# Mutating a nanobody against a Dorea beta-galactosidase domain

The target is the C-terminal domain of beta-galactosidase from Dorea.

Target sequence: MVSPQHGHFYAYERTLGNEKLVVACNFTNKEVPCELFEENKGEELITNYKNHVGGILQPYETRVILYK

Starting nanobody, numbered sequentially along the chain: QVQLQESGGGLVQPGGSLRLSCAASGLTDSIGTYGWFRQAPGKEREFVAMIITGGTITDYADSVKGRFTISRDNGKNTVYLQMDSLKPEDTAVYYCAASNRILFRRPKESRFDSWGQGTQVTVSS

Here is the predicted structure of the unmutated complex.
Amino acid sequence: MVSPQHGHFYAYERTLGNEKLVVACNFTNKEVPCELFEENKGEELITNYKNHVGGILQPYETRVILYK
Amino acid sequence: QVQLQESGGGLVQPGGSLRLSCAASGLTDSIGTYGWFRQAPGKEREFVAMIITGGTITDYADSVKGRFTISRDNGKNTVYLQMDSLKPEDTAVYYCAASNRILFRRPKESRFDSWGQGTQVTVSS
């Protein structure tokens, strides 16, 4: 089975001036270890989970965080 | 378990180019990050480049930025390091590494669980 970016997840970063946008999406029904986010920092612009678990992306979790 | 095998090293003149390949096998669906490291004689192994297996995130050591490009073959478990404008100081054994984590920046070698045996790159006239 082929998904966008071949299966597990999609991760993207963009820097514009002093701001950095970090995006990660877990496309699986498993936890994916992920160190892209600094916990307790930045503004969460998009999320589909009420509670996050540091160091992972939960099944099908999407996080979009803006760091200033 | 993940096994990594590098290839593509060799002797090249300053200013030349080489393309290294790293073939991954085993439990490759679990890989979140590939990296390239290098070790010159008498020096510690140093970070060269990394690529996250999903999306477009890459990073490079300052000494190689603009000259080296890391990439992946989407249809295969192969990672490449295109090395252009090679200099004598690029002479080293180059190692491919993999981690099951999505690592973001200049990760230390301790963050990688699997390593290849290395391939020698020599830049000399």
């Amino acid at each position: 089975m082929v998904s966008p970016q071949h299966g597990h997840f999609y991760a993207y970063e963009r820097t514009l001036g002093n701001e950095k946008l970090v995006v990660a999406c877990n496309f699986t029904n498993k936890e994916v270890p992920c160190e892209l986010f600094e916990e307790n920092k930045g503004e969460e612009l998009i999320t589909n989970y009420k509670n996050h678990v540091g160091g992972i992306l939960q099944p099908y979790e999407t996080r979009v965080i803006l760091y200033k | 378990q993940v096994q990594l095998q590098e290839s593509g090293g060799g002797l090249v003149q300053p200013g030349g180019s080489l393309r290294l390949s790293c073939a991954a096998s085993g439990l490759t669906d679990s890989i979140g990050t590939y990296g390239w490291f290098r070790q010159a004689p008498g020096k510690e192994r140093e970070f060269v480049a990394m690529i996250i297996t999903g999306g477009t995130i890459t990073d490079y050591a300052d000494s190689v930025k603009g000259r080296f490009t890391i990439s992946r073959d989407n249809g295969k478990n192969t990672v490449y390091l295109q090395m252009d404008s090679l200099k004598p100081e690029d002479t080293a054994v180059y190692y491919c590494a993999a981690s099951n984590r999505i690592l973001f920046r200049r990760p230390k070698e301790s963050r990688f669980d699997s390593w290849g045996q290395g391939t020698q790159v020599t830049v000399s006239s």

All structures and outcomes here are computed predictions, untested by experiment.

## Round 1

Q: Is D29E+T53Y likely to strengthen binding?

A: No, it is predicted to be neutral. In CDR2, the larger Y53 lies against target G7, H8 and F9, where threonine only grazes F9. Binder S30 gains contact with F9, but binder I52 loses it, and position 29 in CDR1 stops brushing target H8. These changes may cancel. The starting design remains the incumbent.

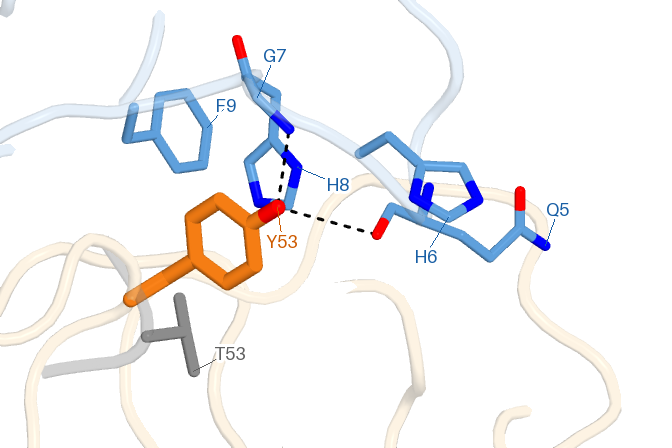
T53Y beside target G7, H8 and F9, with the old side chain gray, the new one orange and target residues blue. Each close-up shows one of several predicted models, with close polar atoms joined by dashes; the description keeps to bonds found in a majority of the models.

## Round 2

Q: Does I102V+F104L hurt binding?

A: No, predicted binding is essentially unchanged. In CDR3, the shorter V102 loses target V32 but keeps the other packing and the backbone hydrogen bonds to target P33 and E35. L104 still meets target L36 and adds E35. Smaller hydrophobic side chains seem tolerated here, but the incumbent stays.

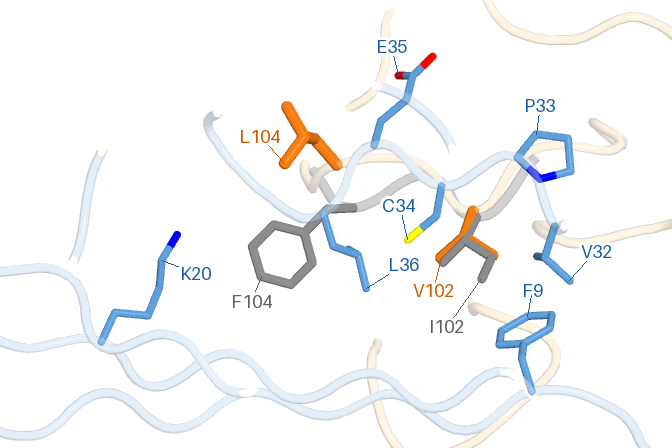
I102V+F104L with target F9, K20 and V32 through L36.

## Round 3

Q: True or false: compared with the incumbent, S30R+R105H changes binding very little.

A: False; predicted binding improves. In CDR3, R105 forms a salt bridge with target E13 but sits near the positive target K20. H105 hydrogen-bonds to E13 and rests against it, plausibly easing repulsion. In CDR1, R30 just reaches target H8 and E31, whereas serine has no steady partner. Either mutation could be responsible, and both carry forward.

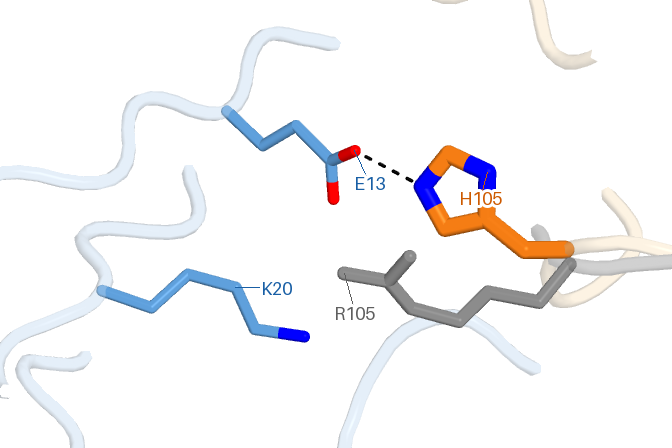
R105H with target E13 and K20.

## Round 4

Q: Is N100L likely to strengthen binding?

A: Yes, stronger binding is predicted. This CDR3 position only grazes target P33 before and after, so the contacts do not explain the gain. Leucine might favor a useful loop shape. N100L joins the incumbent.

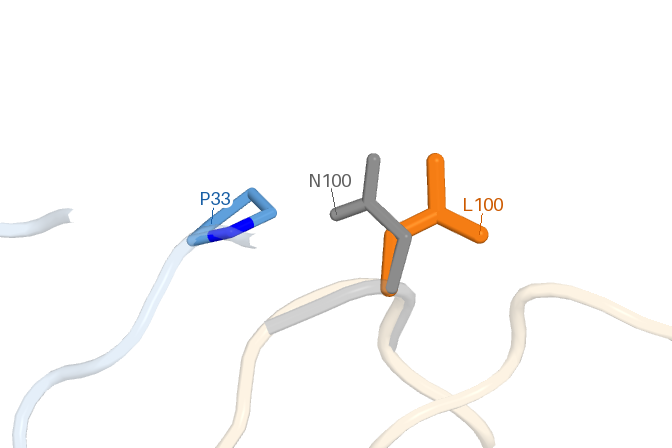
N100L beside target P33.

## Round 5

Q: Does R30K hurt binding?

A: Yes, it hurts predicted binding. The incumbent's R30 now rests against target H8, which lysine hardly reaches. Both are positive, so arginine's broad, flat tip may matter more than charge alone. R30 stays.

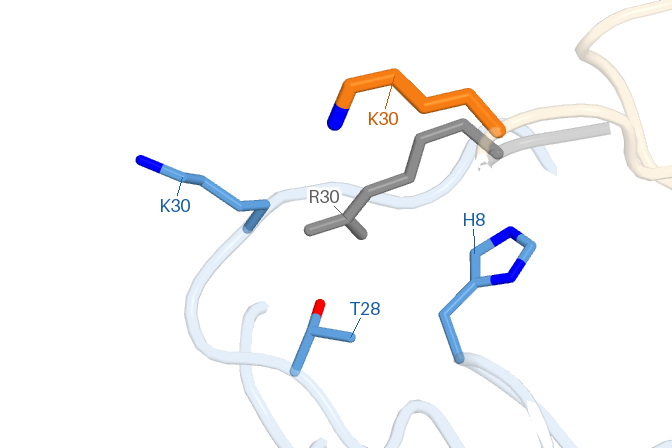
R30K with target H8, T28 and K30.

## Round 6

Q: True or false: D29S+I57K changes binding very little.

A: False; predicted binding deteriorates. In CDR2, I57 covers target A11, Y12, E13 and L36, while K57 meets only E13, forming a salt bridge. Binder T56 also loses its backbone hydrogen bond to A11. Binder position 29 keeps a backbone bond to target H8. Lost packing and pairing may outweigh the salt bridge and contacts gained elsewhere, though neither mutation is tested alone. The incumbent stays.

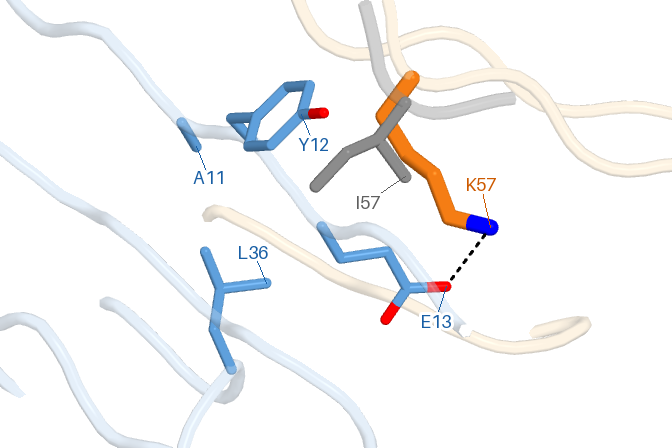
I57K with target A11, Y12, E13 and L36.

## Round 7

Q: Is I102E+R111L likely to strengthen binding?

A: No, predicted binding is far weaker, and the binder cannot be placed reliably. In the incumbent, I102 nestles among target F9, V32, C34 and L36, where burying a charge is probably costly. R111L, also in CDR3, removes the side chain that forms a salt bridge with target E35. This round cannot separate the effects, and neither mutation is kept.

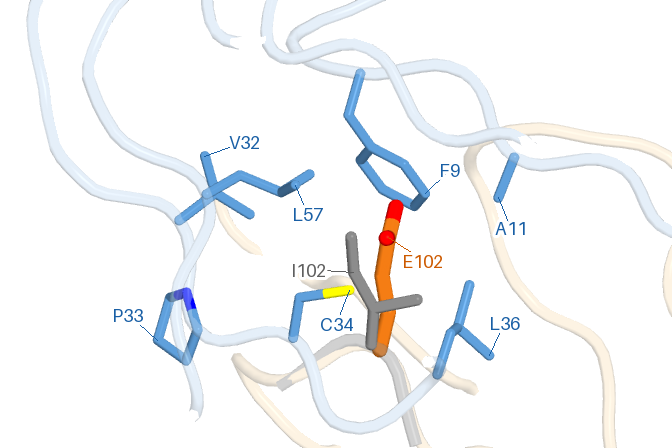
I102E laid onto the earlier design's pose, near target F9, V32, C34 and L36.

## Round 8

Q: Does G32N+T53A hurt binding?

A: Yes, predicted binding suffers badly, with no dependable bound structure. G32 in CDR1 only brushes target F9, and binder T53 brushes target H8 and F9, so these contacts do not explain the drop. Glycine may allow a tight fit or an unusual backbone shape. The incumbent stays.

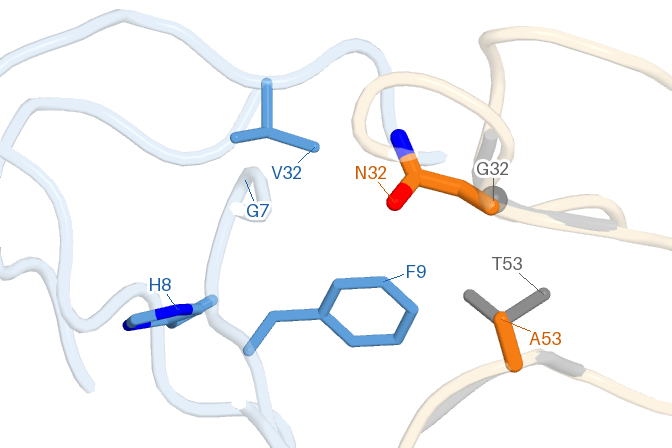
G32N+T53A with target G7, H8, F9 and V32.

## Round 9

Q: True or false: T56P+F104Y changes binding very little.

A: False; modelled binding improves. In CDR2, P56 trades a backbone hydrogen bond with target A11 for packing against target Y10 and Y12, aromatic rings that suit proline. Binder F104 only skims target K20, E35 and L36, whereas Y104 hydrogen-bonds to K20 and leans on L36. Binder I52 gains target A11, while binder H105 loses target E13. Both mutations carry forward and share the credit.

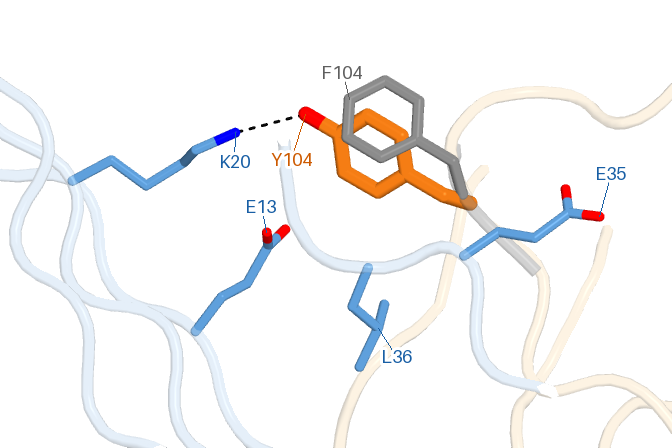
F104Y with target E13, K20, E35 and L36.

## Round 10

Q: Is R111S likely to strengthen binding?

A: Yes, predicted binding strengthens. The salt bridge from binder R111 to target E35 disappears, and serine makes no steady contact. However, binder R101 now lies against E35, and binder H105 regains its hydrogen bond and packing with target E13. Removing the long side chain may let CDR3 settle better. R111S joins the incumbent.

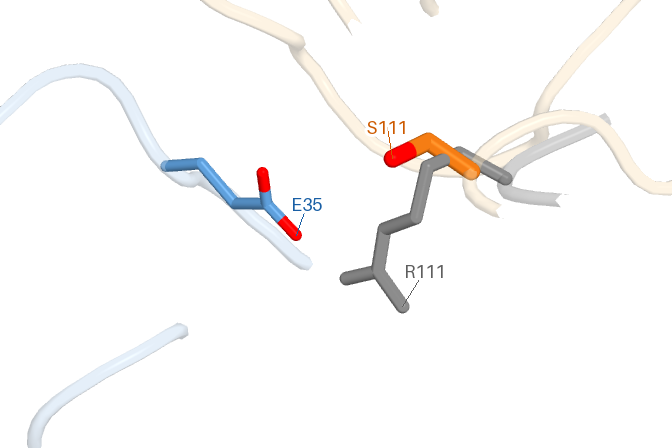
R111S with target E35.

## Round 11

Q: Does R30S+Y104F hurt binding?

A: Yes, predicted binding falls sharply. By now, binder R30 lies against target H8 and hydrogen-bonds to target T28 and the E31 backbone; serine loses all of this. Binder Y104 hydrogen-bonds to target E13 and K20, which phenylalanine cannot do without a hydroxyl. Binder I52, R101 and L103 also lose packing. Both reversions plausibly contribute, and neither is kept.

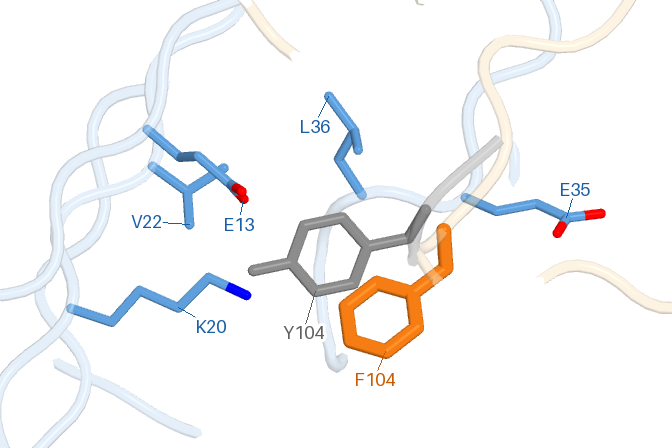
Y104F with target E13, K20, E35 and L36.

## Round 12

Q: True or false: L103I changes binding very little.

A: False; computed binding deteriorates greatly. In CDR3, L103 sits against target E35, which isoleucine only grazes. That small difference hardly explains so large a loss. Branching nearer the backbone may disturb the pairing of neighboring binder I102 with the target. L103 stays.

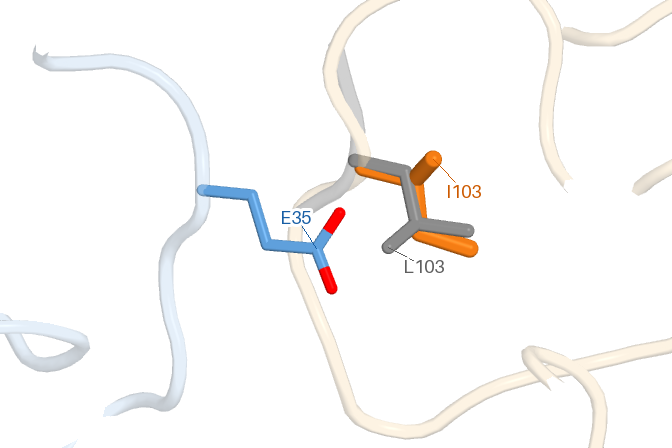
L103I beside target E35.

## Round 13

Q: Is I102K likely to strengthen binding?

A: No, it is predicted to weaken binding severely, leaving the binder's placement uncertain. Lysine brings a charge to the position facing target F9, V32, C34 and L36. Since the valine variant holds up and both charged variants fare badly, this patch appears to need a hydrophobic partner. I102 stays.

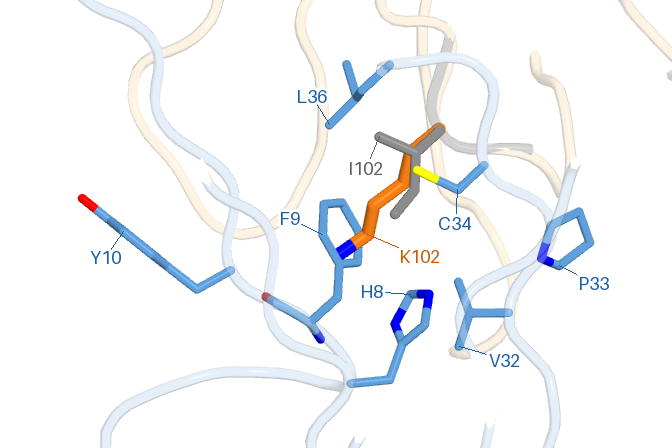
I102K laid onto the earlier design's pose, near target F9, V32, C34 and L36.

## Round 14

Q: Does L100Y+Y104W hurt binding?

A: Yes, it hurts modelled binding. Binder W104 lies against target E35 and L36 but lacks tyrosine's hydrogen bonds to target E13 and K20. Binder position 100 still only brushes target P33. Binder I52 loses target A11, and binder R30 loses its bond to target E31 and sits near the like-charged target K30. Bulk seems a poor substitute for the hydroxyl at 104, though L100Y may contribute. The incumbent stays.

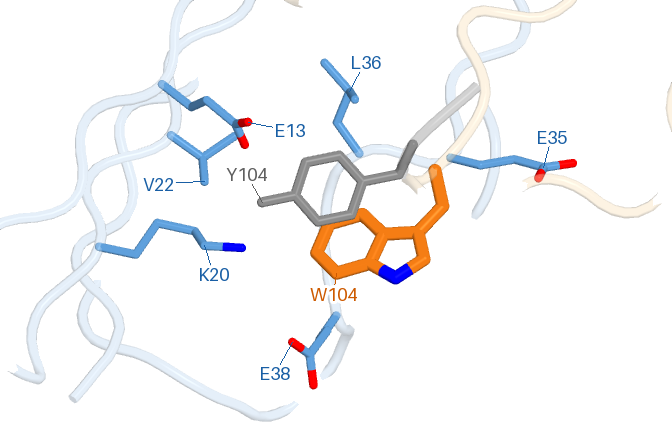
Y104W with target E13, K20, E35 and L36.

## Round 15

Q: True or false: G32M+L103N changes binding very little.

A: False; predicted binding deteriorates steeply, and no trustworthy complex emerges. Methionine adds bulk where binder G32 skims target F9, and polar asparagine replaces the leucine lying against target E35. Either could disrupt the fit, as rounds 8 and 12 suggest. Neither is kept.

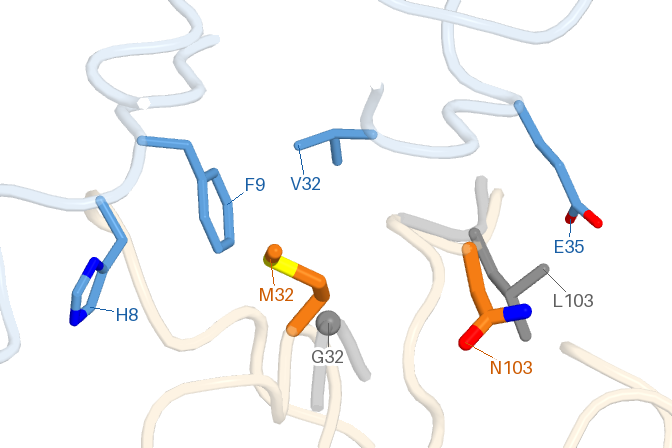
G32M+L103N with target H8, F9, V32 and E35.

## Round 16

Q: Is R30Y+G55E likely to strengthen binding?

A: No, much weaker binding is expected, with no reliable bound arrangement. Tyrosine probably cannot reproduce binder R30's hydrogen bonds to target T28 and E31. In CDR2, G55 lightly touches target Y10 and A11, and glutamate may crowd or strain this loop. The cause is unresolved, and the incumbent stays.

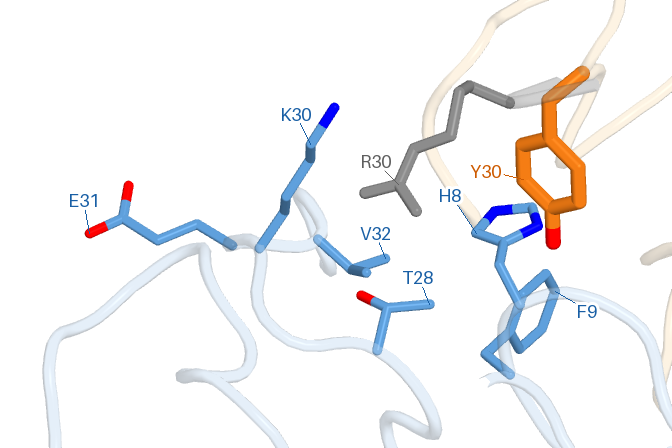
R30Y laid onto the earlier design's pose, near target H8, T28, K30 and E31.

## The resulting design

The best design carries S30R+T56P+N100L+F104Y+R105H+R111S. It is predicted to bind far better than the start, with a confidently modelled interface.

Final sequence: QVQLQESGGGLVQPGGSLRLSCAASGLTDRIGTYGWFRQAPGKEREFVAMIITGGPITDYADSVKGRFTISRDNGKNTVYLQMDSLKPEDTAVYYCAASLRILYHRPKESSFDSWGQGTQVTVSS

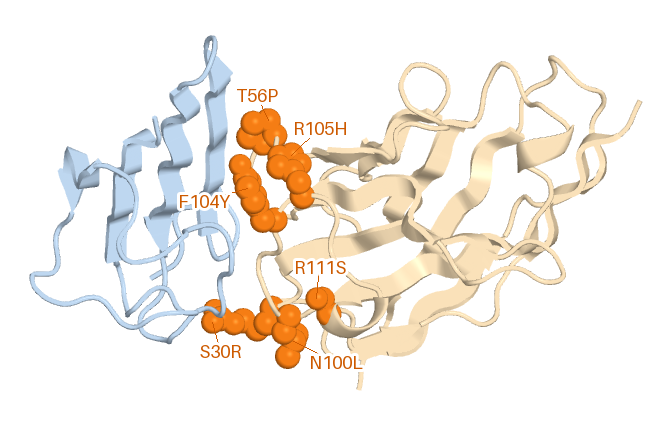
The whole final complex, with the target pale blue, the binder pale orange and side chains that differ from the start as orange spheres.

## What this target wants from a binder

The predictions favor a hydrophobic anchor at binder position 102, isoleucine or possibly valine, set among target F9, V32, C34 and L36, with its backbone bonded to target P33 and E35. Beside it, binder R101 forms a salt bridge with E35, and binder L103 rests against the same residue. Binder Y104 supplies a ring for target L36 and a hydroxyl for target E13 and K20, while binder H105 also engages E13. Leucine is preferred to asparagine at binder position 100, and serine to arginine at 111, despite little direct contact.

In CDR2, the favored design pairs G54's backbone with target A11 and lays nonpolar I52, P56 and I57 along the target strand from F9 to E13. In CDR1, it uses R30 to reach target H8, T28 and E31.

The predictions argue most directly against lysine at binder positions 30 and 102 and isoleucine at 103. Paired mutations also caution against charge at 57, glutamate at 102, and replacing Y104, G32 or G55. Overall, they favor close packing and well-placed hydrogen bonds, and an individual salt bridge is no guarantee of stronger predicted binding.